# A minibinder against the methyltransferase UbiE

The starting design was a helical minibinder of 71 residues that laid its second and third helices against UbiE, a ubiquinone/menaquinone biosynthesis C-methyltransferase from Eubacteriales. Every structure and binding outcome here was computed, not measured.

Target sequence: MILSDIGAGTGIFSFPAAKISSNDIYALEISDSMIELLKNRTTEQNTKNIIIKKVDSNVLPLDNNSCDMAIMVTVLHEIEDKEYMLNEIKRVLKEKGRLMIIEFHKRKTPMGPPIDNRLSEEYVEEICNDNQLKTIEKFSLGDNFYCAIFET

Starting design: MLTETEKELLKRIKEKFDIDEEEFRENQEAYLIFLRFFKFVEAESEEEALEIFKDNYEEIKEYVKEFVERN

Structure prediction before any mutation:
Amino acid sequence: MILSDIGAGTGIFSFPAAKISSNDIYALEISDSMIELLKNRTTEQNTKNIIIKKVDSNVLPLDNNSCDMAIMVTVLHEIEDKEYMLNEIKRVLKEKGRLMIIEFHKRKTPMGPPIDNRLSEEYVEEICNDNQLKTIEKFSLGDNFYCAIFET
Amino acid sequence: MLTETEKELLKRIKEKFDIDEEEFRENQEAYLIFLRFFKFVEAESEEEALEIFKDNYEEIKEYVKEFVERN
Repeated sequence: MILSDIGAGTGIFSFPAAKISSNDIYALEISDSMIELLKNRTTEQNTKNIIIKKVDSNVLPLDNNSCDMAIMVTVLHEIEDKEYMLNEIKRVLKEKGRLMIIEFHKRKTPMGPPIDNRLSEEYVEEICNDNQLKTIEKFSLGDNFYCAIFET
Repeated sequence: MLTETEKELLKRIKEKFDIDEEEFRENQEAYLIFLRFFKFVEAESEEEALEIFKDNYEEIKEYVKEFVERN
């Protein structure tokens, strides 16, 4: 199962995924400084199955039907054209591919970005469903986060 | 709000790794996020995901800290 880590940052999800799986992990990131940190970390850990790629705008640098799974952990709220990004995710996911989204609840919480920048669980489900990403699972992760899993 | 299953899983993690009370309290959600992530990526069950977590705890602990510091 091939994973795309959209907004990989320093690889806090990509590196554990690469350790437990022999499959390729695409670490996708917009920030040149994060990409440099990712590259340094792959060298330090001698990781061979992380493929780092720069994202320009909302266009994912991957072929059609190239990934089995994608994640966006605390990333979607930062994406300006969310529908464009969701359609790019659909493009790169294989048939029956899955997308995991983790975001902050849109309510007062001890941590997280300003409430105005947050996305409600209802809104995320609505925009995904409106873009033919079918909800297969939803749950809270404590008081601060929710998780939603979708399928193409 | 934590489910009974999540409370039990966190209890098992805390007891197994002698985690400081304040560190554990501050990182509970991150531990759950990584547990669910392992289930999504590789594991076929919550029990299998917990075994992956257990087998890789020292690395996961550092990633959990990093996640919390960014959010």

From helix 2, the binder's Ile33, Phe37, Phe40 and Val41 reached a hydrophobic surface formed by the target's strands and the helix carrying its Phe13. From helix 3, Tyr63 and Phe67 lay against target Ile12, while Glu59 and Glu66 formed salt bridges with target Lys19 and Arg41.

1. F40I was predicted to come out far behind the starting design, the initial baseline. Phe40 had spread across the target's strands, and isoleucine kept target Met69, Met100 and Ile149 but lost Ile71, Arg98 and Leu99. The shorter, branched side chain probably covered this surface too poorly.

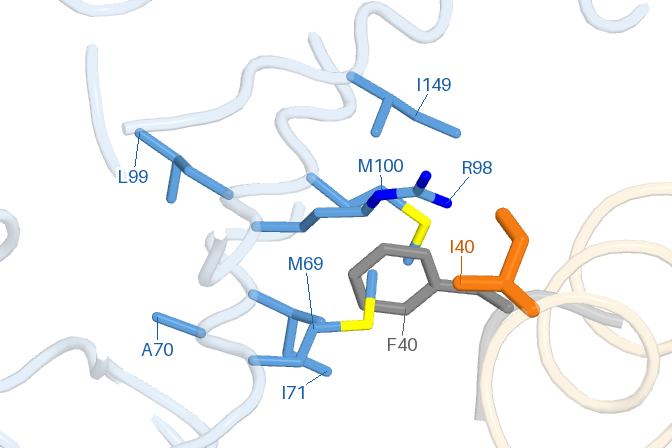
F40I, with the old side chain gray, the new one orange, and target residues including Met69, Ile71 and Met100 blue. Each close-up shows one of several predicted models, with close polar atoms joined by dashes; some don't hold up in repeat predictions, and the text doesn't count them.

2. Next came F37Q, and the mutant was modelled as a much looser binder than the baseline. Phe37 had nestled among target Leu3, Phe13, Ala17 and Ile71. Glutamine held only Phe13, hydrogen bonding to its backbone, and the binder shifted, suggesting that an amide suited this greasy pocket badly.

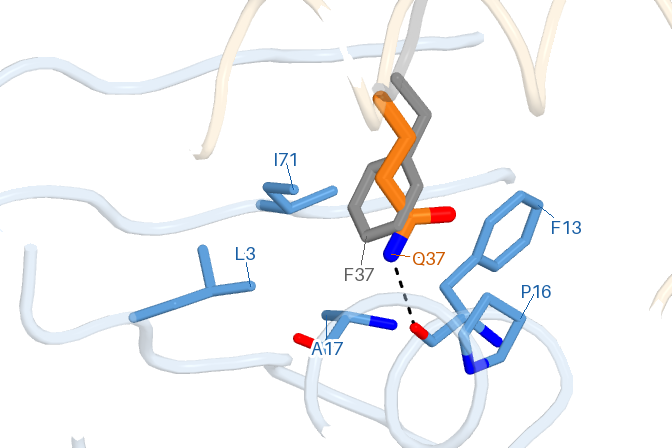
F37Q among target Leu3, Phe13, Ala17 and Ile71.

3. There was reason to expect F40G to make binding much weaker. Glycine removed the side chain that had covered the target's strands, and the mutant could not be placed reliably. Lost packing and a floppier helix 2 were both plausible causes.

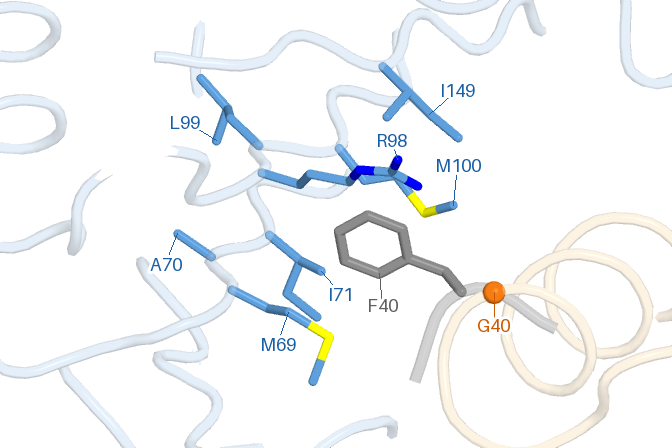
F40G laid onto the baseline pose, beside target Met69, Ile71 and Met100.

4. With Y63F, the binder was expected to fall far behind the baseline. Tyr63 had rested on target Ile12, Phe15 and Pro16 and hydrogen bonded to Gln45. Removing just its hydroxyl left no dependable binding arrangement, hinting that this bond helped to position helix 3.

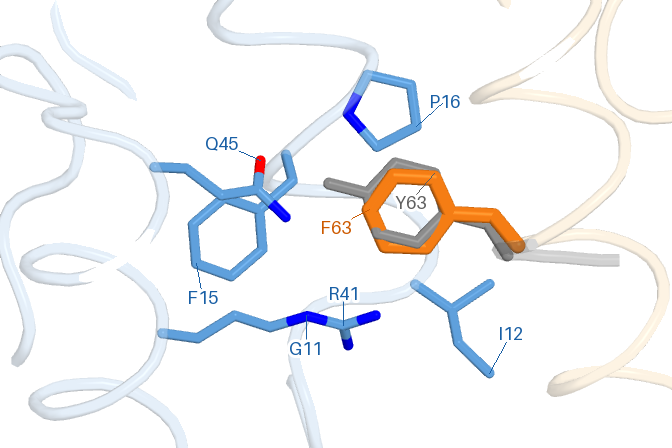
Y63F near target Ile12, Phe15, Pro16 and Gln45.

5. The F37D mutant was computed to bind far more loosely, and its position on the target was uncertain. Burying a carboxylate in the nonpolar pocket that had held Phe37 would presumably cost too much in lost hydration.

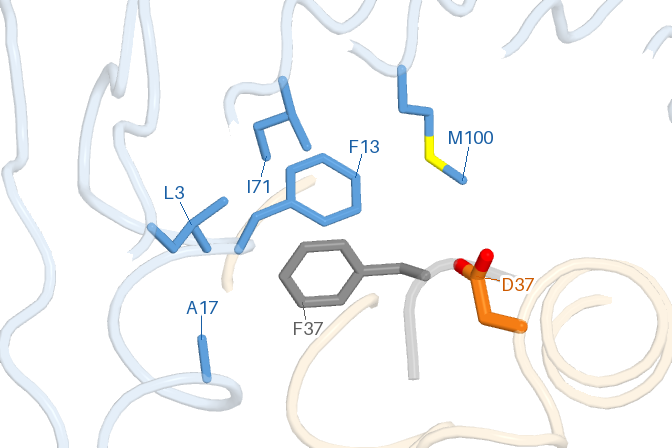
F37D laid onto the baseline pose, among target Leu3, Phe13, Ala17 and Ile71.

6. F40L was expected to weaken binding, though less severely than the earlier replacements of Phe40. Leucine kept the same target partners as isoleucine, again missing Ile71, Arg98 and Leu99. Elsewhere, binder Arg36 gained a salt bridge to target Glu137, and binder Asn56 lost its hydrogen bond to target Lys19. Leucine's greater ease in a helix may have softened the loss of the ring.

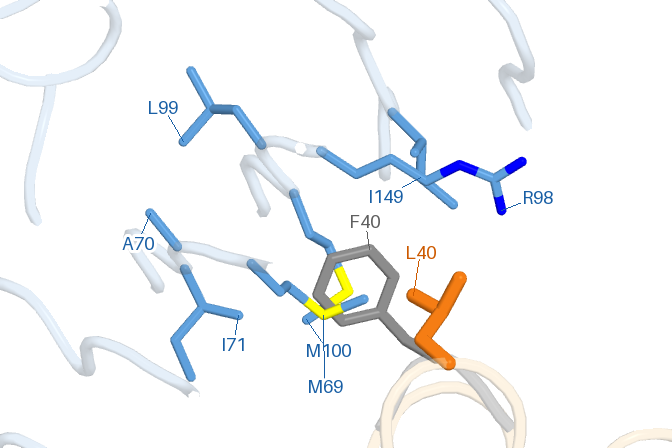
F40L against target Met69, Ile71, Met100 and Ile149.

7. K61R came out ahead in the prediction and became the new baseline. Neither lysine nor arginine at this helix 3 position touched the target consistently, so the contacts did not explain the gain.

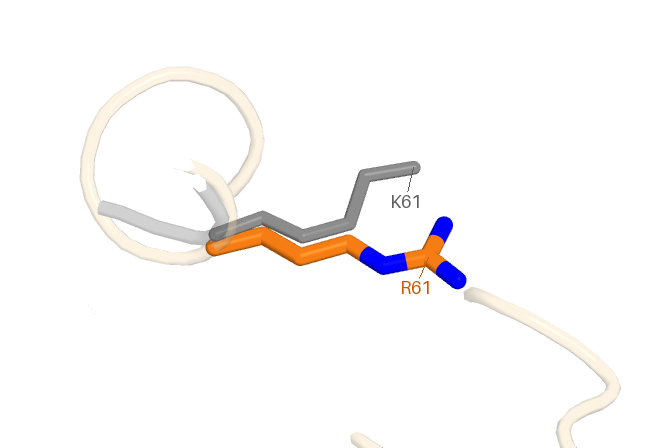
K61R, with no target residue near enough to draw.

8. V41I, made on that baseline, gave a tighter predicted binder and was carried forward. At the end of helix 2, valine had only grazed target Leu3, Ile20 and Met69, whereas isoleucine settled against them and reached Ala17. The extra carbon apparently filled spare hydrophobic space, outweighing the loss of binder Asn56's hydrogen bond to target Lys19.

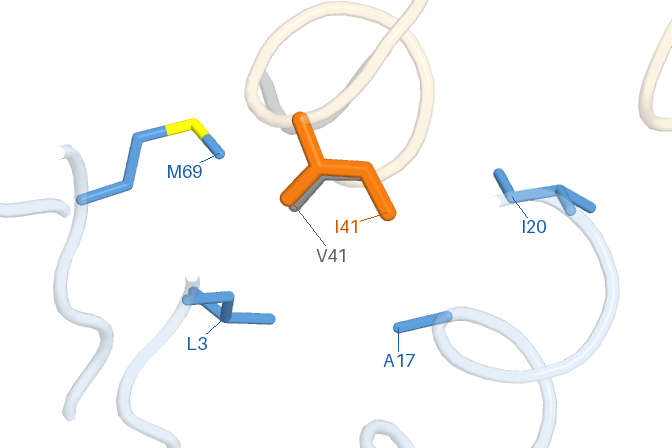
V41I among target Leu3, Ala17, Ile20 and Met69.

9. For Y63V, the expectation was weaker binding. Valine retained target Ile12 and Pro16 but lost Phe15 and the hydrogen bond to Gln45. This again pointed to the tyrosine hydroxyl, although the contacts left open why valine suffered less than phenylalanine had.

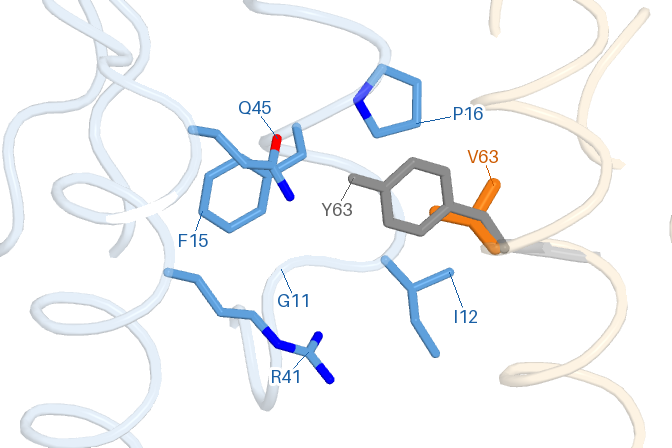
Y63V beside target Ile12, Phe15, Pro16 and Gln45.

10. R36L was predicted to finish far behind the baseline. Arg36, on helix 2, had been pairing with target Glu137 while leaning on Phe139 and Leu141. Leucine preserved that packing, so the lost salt bridge was the likely cause, and new contacts elsewhere with target Val73 and Leu141 did not compensate.

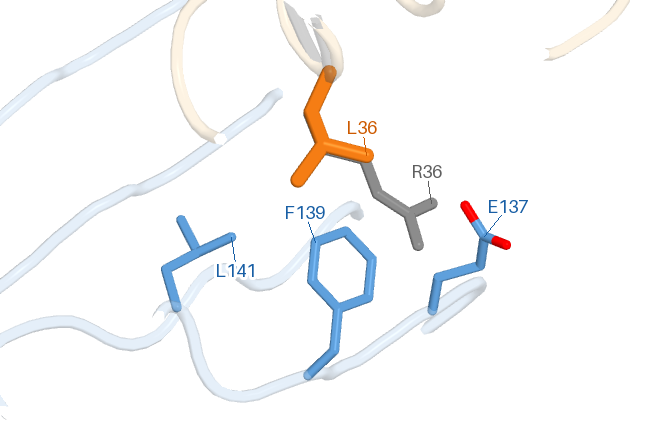
R36L with target Glu137, Phe139 and Leu141.

11. When F37S was evaluated, the modelled binder was much looser. Serine gave up the ring's packing and merely brushed target Phe13, Met100 and Ile102. Binder Ile41 also lost target Met69, and binder Glu29 came near the like-charged target Asp143. A small polar group seemed a poor occupant for this pocket.

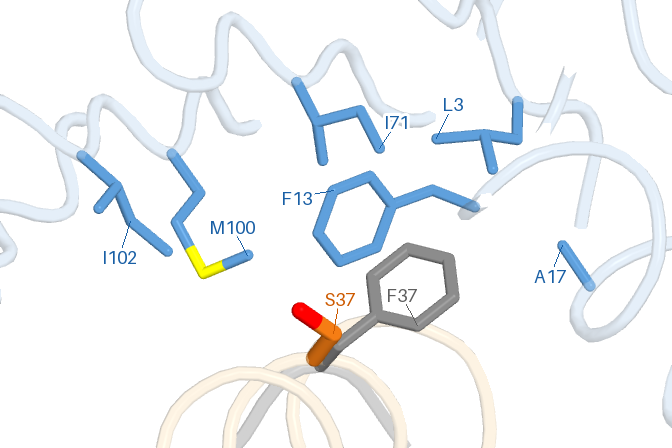
F37S near target Leu3, Phe13, Met100 and Ile102.

12. There was reason to think E42V would weaken binding. In the loop after helix 2, both side chains lay against target Ile20, and the mutant even added contact between binder Leu32 and target Leu141. The contacts offered no explanation for the decline.

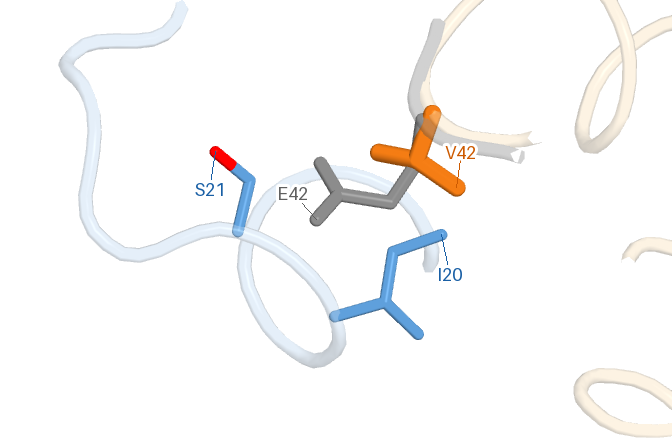
E42V beside target Ile20 and Ser21.

13. E6Q was computed to come out ahead, and joined K61R and V41I in the baseline. Glu6, on helix 1, had only skimmed target Ser140 and Leu141, whereas glutamine hydrogen bonded to the Ser140 backbone. An amide can donate a hydrogen bond where a carboxylate cannot, which may explain the gain. Binder Leu32 also replaced Ile33 against target Leu141, and binder Phe37 reached target Met100.

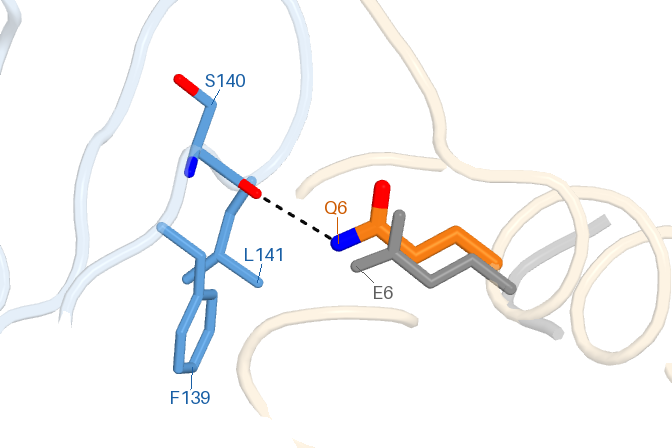
E6Q alongside target Phe139, Ser140 and Leu141.

14. The F37I mutant was predicted to bind about as tightly as the baseline and was not kept. Isoleucine retained target Phe13 but lost Leu3, Ala17, Ile71 and Met100, so contacts alone would have suggested a penalty. Set beside glutamine, aspartate and serine, albeit on earlier baselines, it implied that hydrophobicity mattered more here than the ring.

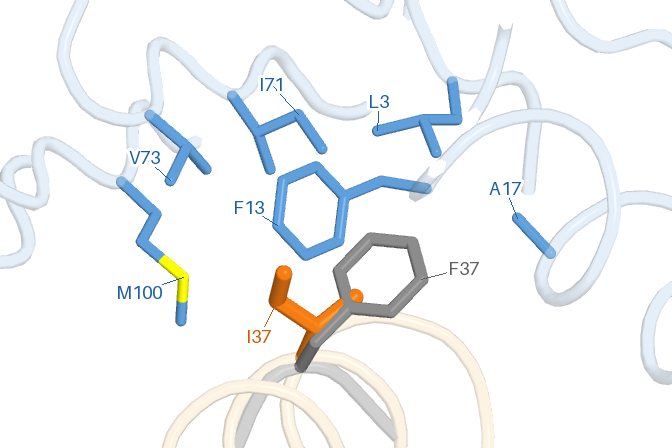
F37I among target Leu3, Phe13, Ile71 and Met100.

15. E66A was expected to make binding neither stronger nor weaker, and Glu66 stayed. Alanine still touched target Ile12 but lost the hydrogen bond to target Thr10 and the salt bridge to target Arg41. Those polar contacts may have been worth little in competition with water, or new packing elsewhere against target Pro16 and Leu141 may have offset their loss.

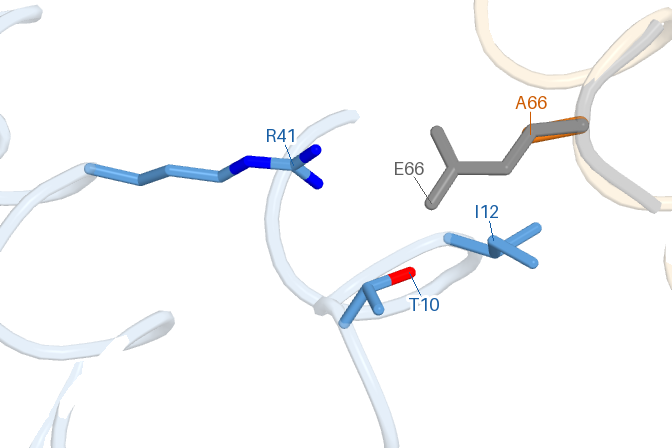
E66A with target Thr10, Ile12 and Arg41.

16. N56T came out level with the baseline in the prediction and was not adopted. Asn56, on helix 3, had rested against target Lys19, whereas threonine made only glancing contact with target Ile20. Packing shifted elsewhere too, but the asparagine's contact appeared dispensable.

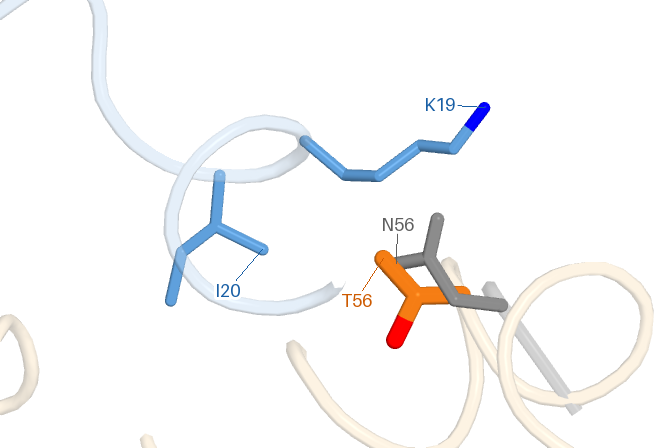
N56T near target Lys19 and Ile20.

17. I52L yielded a modelled binder about as tight as the baseline, which remained unchanged. Both isomers reached from helix 3 to target Ile20, suggesting that this contact tolerated either branching pattern.

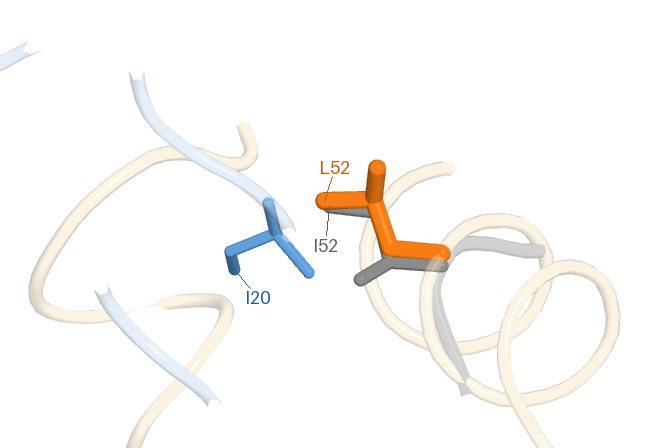
I52L against target Ile20.

18. Q6H was expected to leave binding much the same, and Gln6 was retained. Histidine lost the hydrogen bond to target Ser140 and only lightly touched that strand. A new backbone hydrogen bond between binder Met1 and target Gly142 may have compensated. Alternatively, shedding the original glutamate's charge may have been what counted at this position.

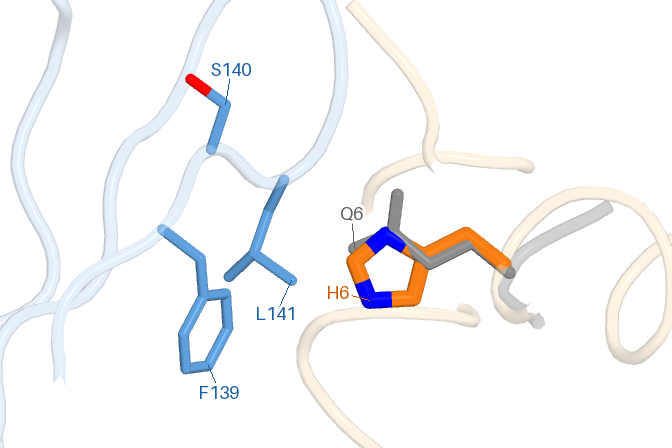
Q6H alongside target Phe139, Ser140 and Leu141.

The best design carried E6Q+V41I+K61R. It was predicted to bind far better than the starting design, with a confidently modelled interface.

Final design: MLTETQKELLKRIKEKFDIDEEEFRENQEAYLIFLRFFKFIEAESEEEALEIFKDNYEEIREYVKEFVERN

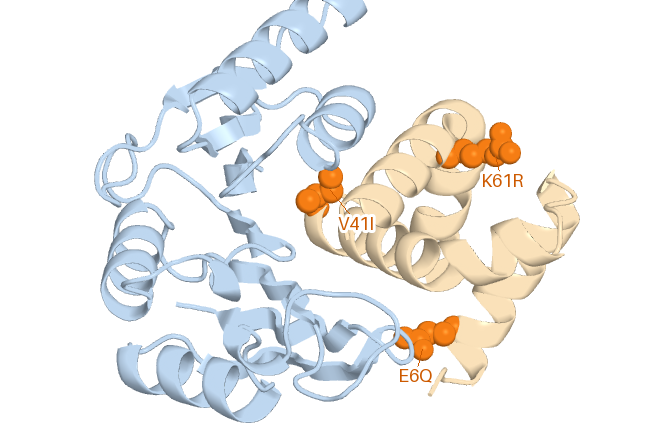
The whole final complex, with the target pale blue, the binder pale orange, and the side chains changed by E6Q+V41I+K61R as orange spheres.

The predictions favored a hydrophobic face on binder helix 2: phenylalanine at 40 across the target's strands, phenylalanine or isoleucine at 37 beside target Phe13, and isoleucine at 41 reaching target Ala17 and Ile20. Around that core they favored binder Arg36, paired with target Glu137, and binder Tyr63, bonded to target Gln45. They also preferred glutamine or histidine at binder position 6 and, for reasons the contacts did not reveal, Arg61 and Glu42. Binder positions 52, 56 and 66 tolerated the replacements tried. The changes to avoid were polar or charged side chains at 37, smaller ones at 40, and trading Arg36 or Tyr63 for purely hydrophobic residues.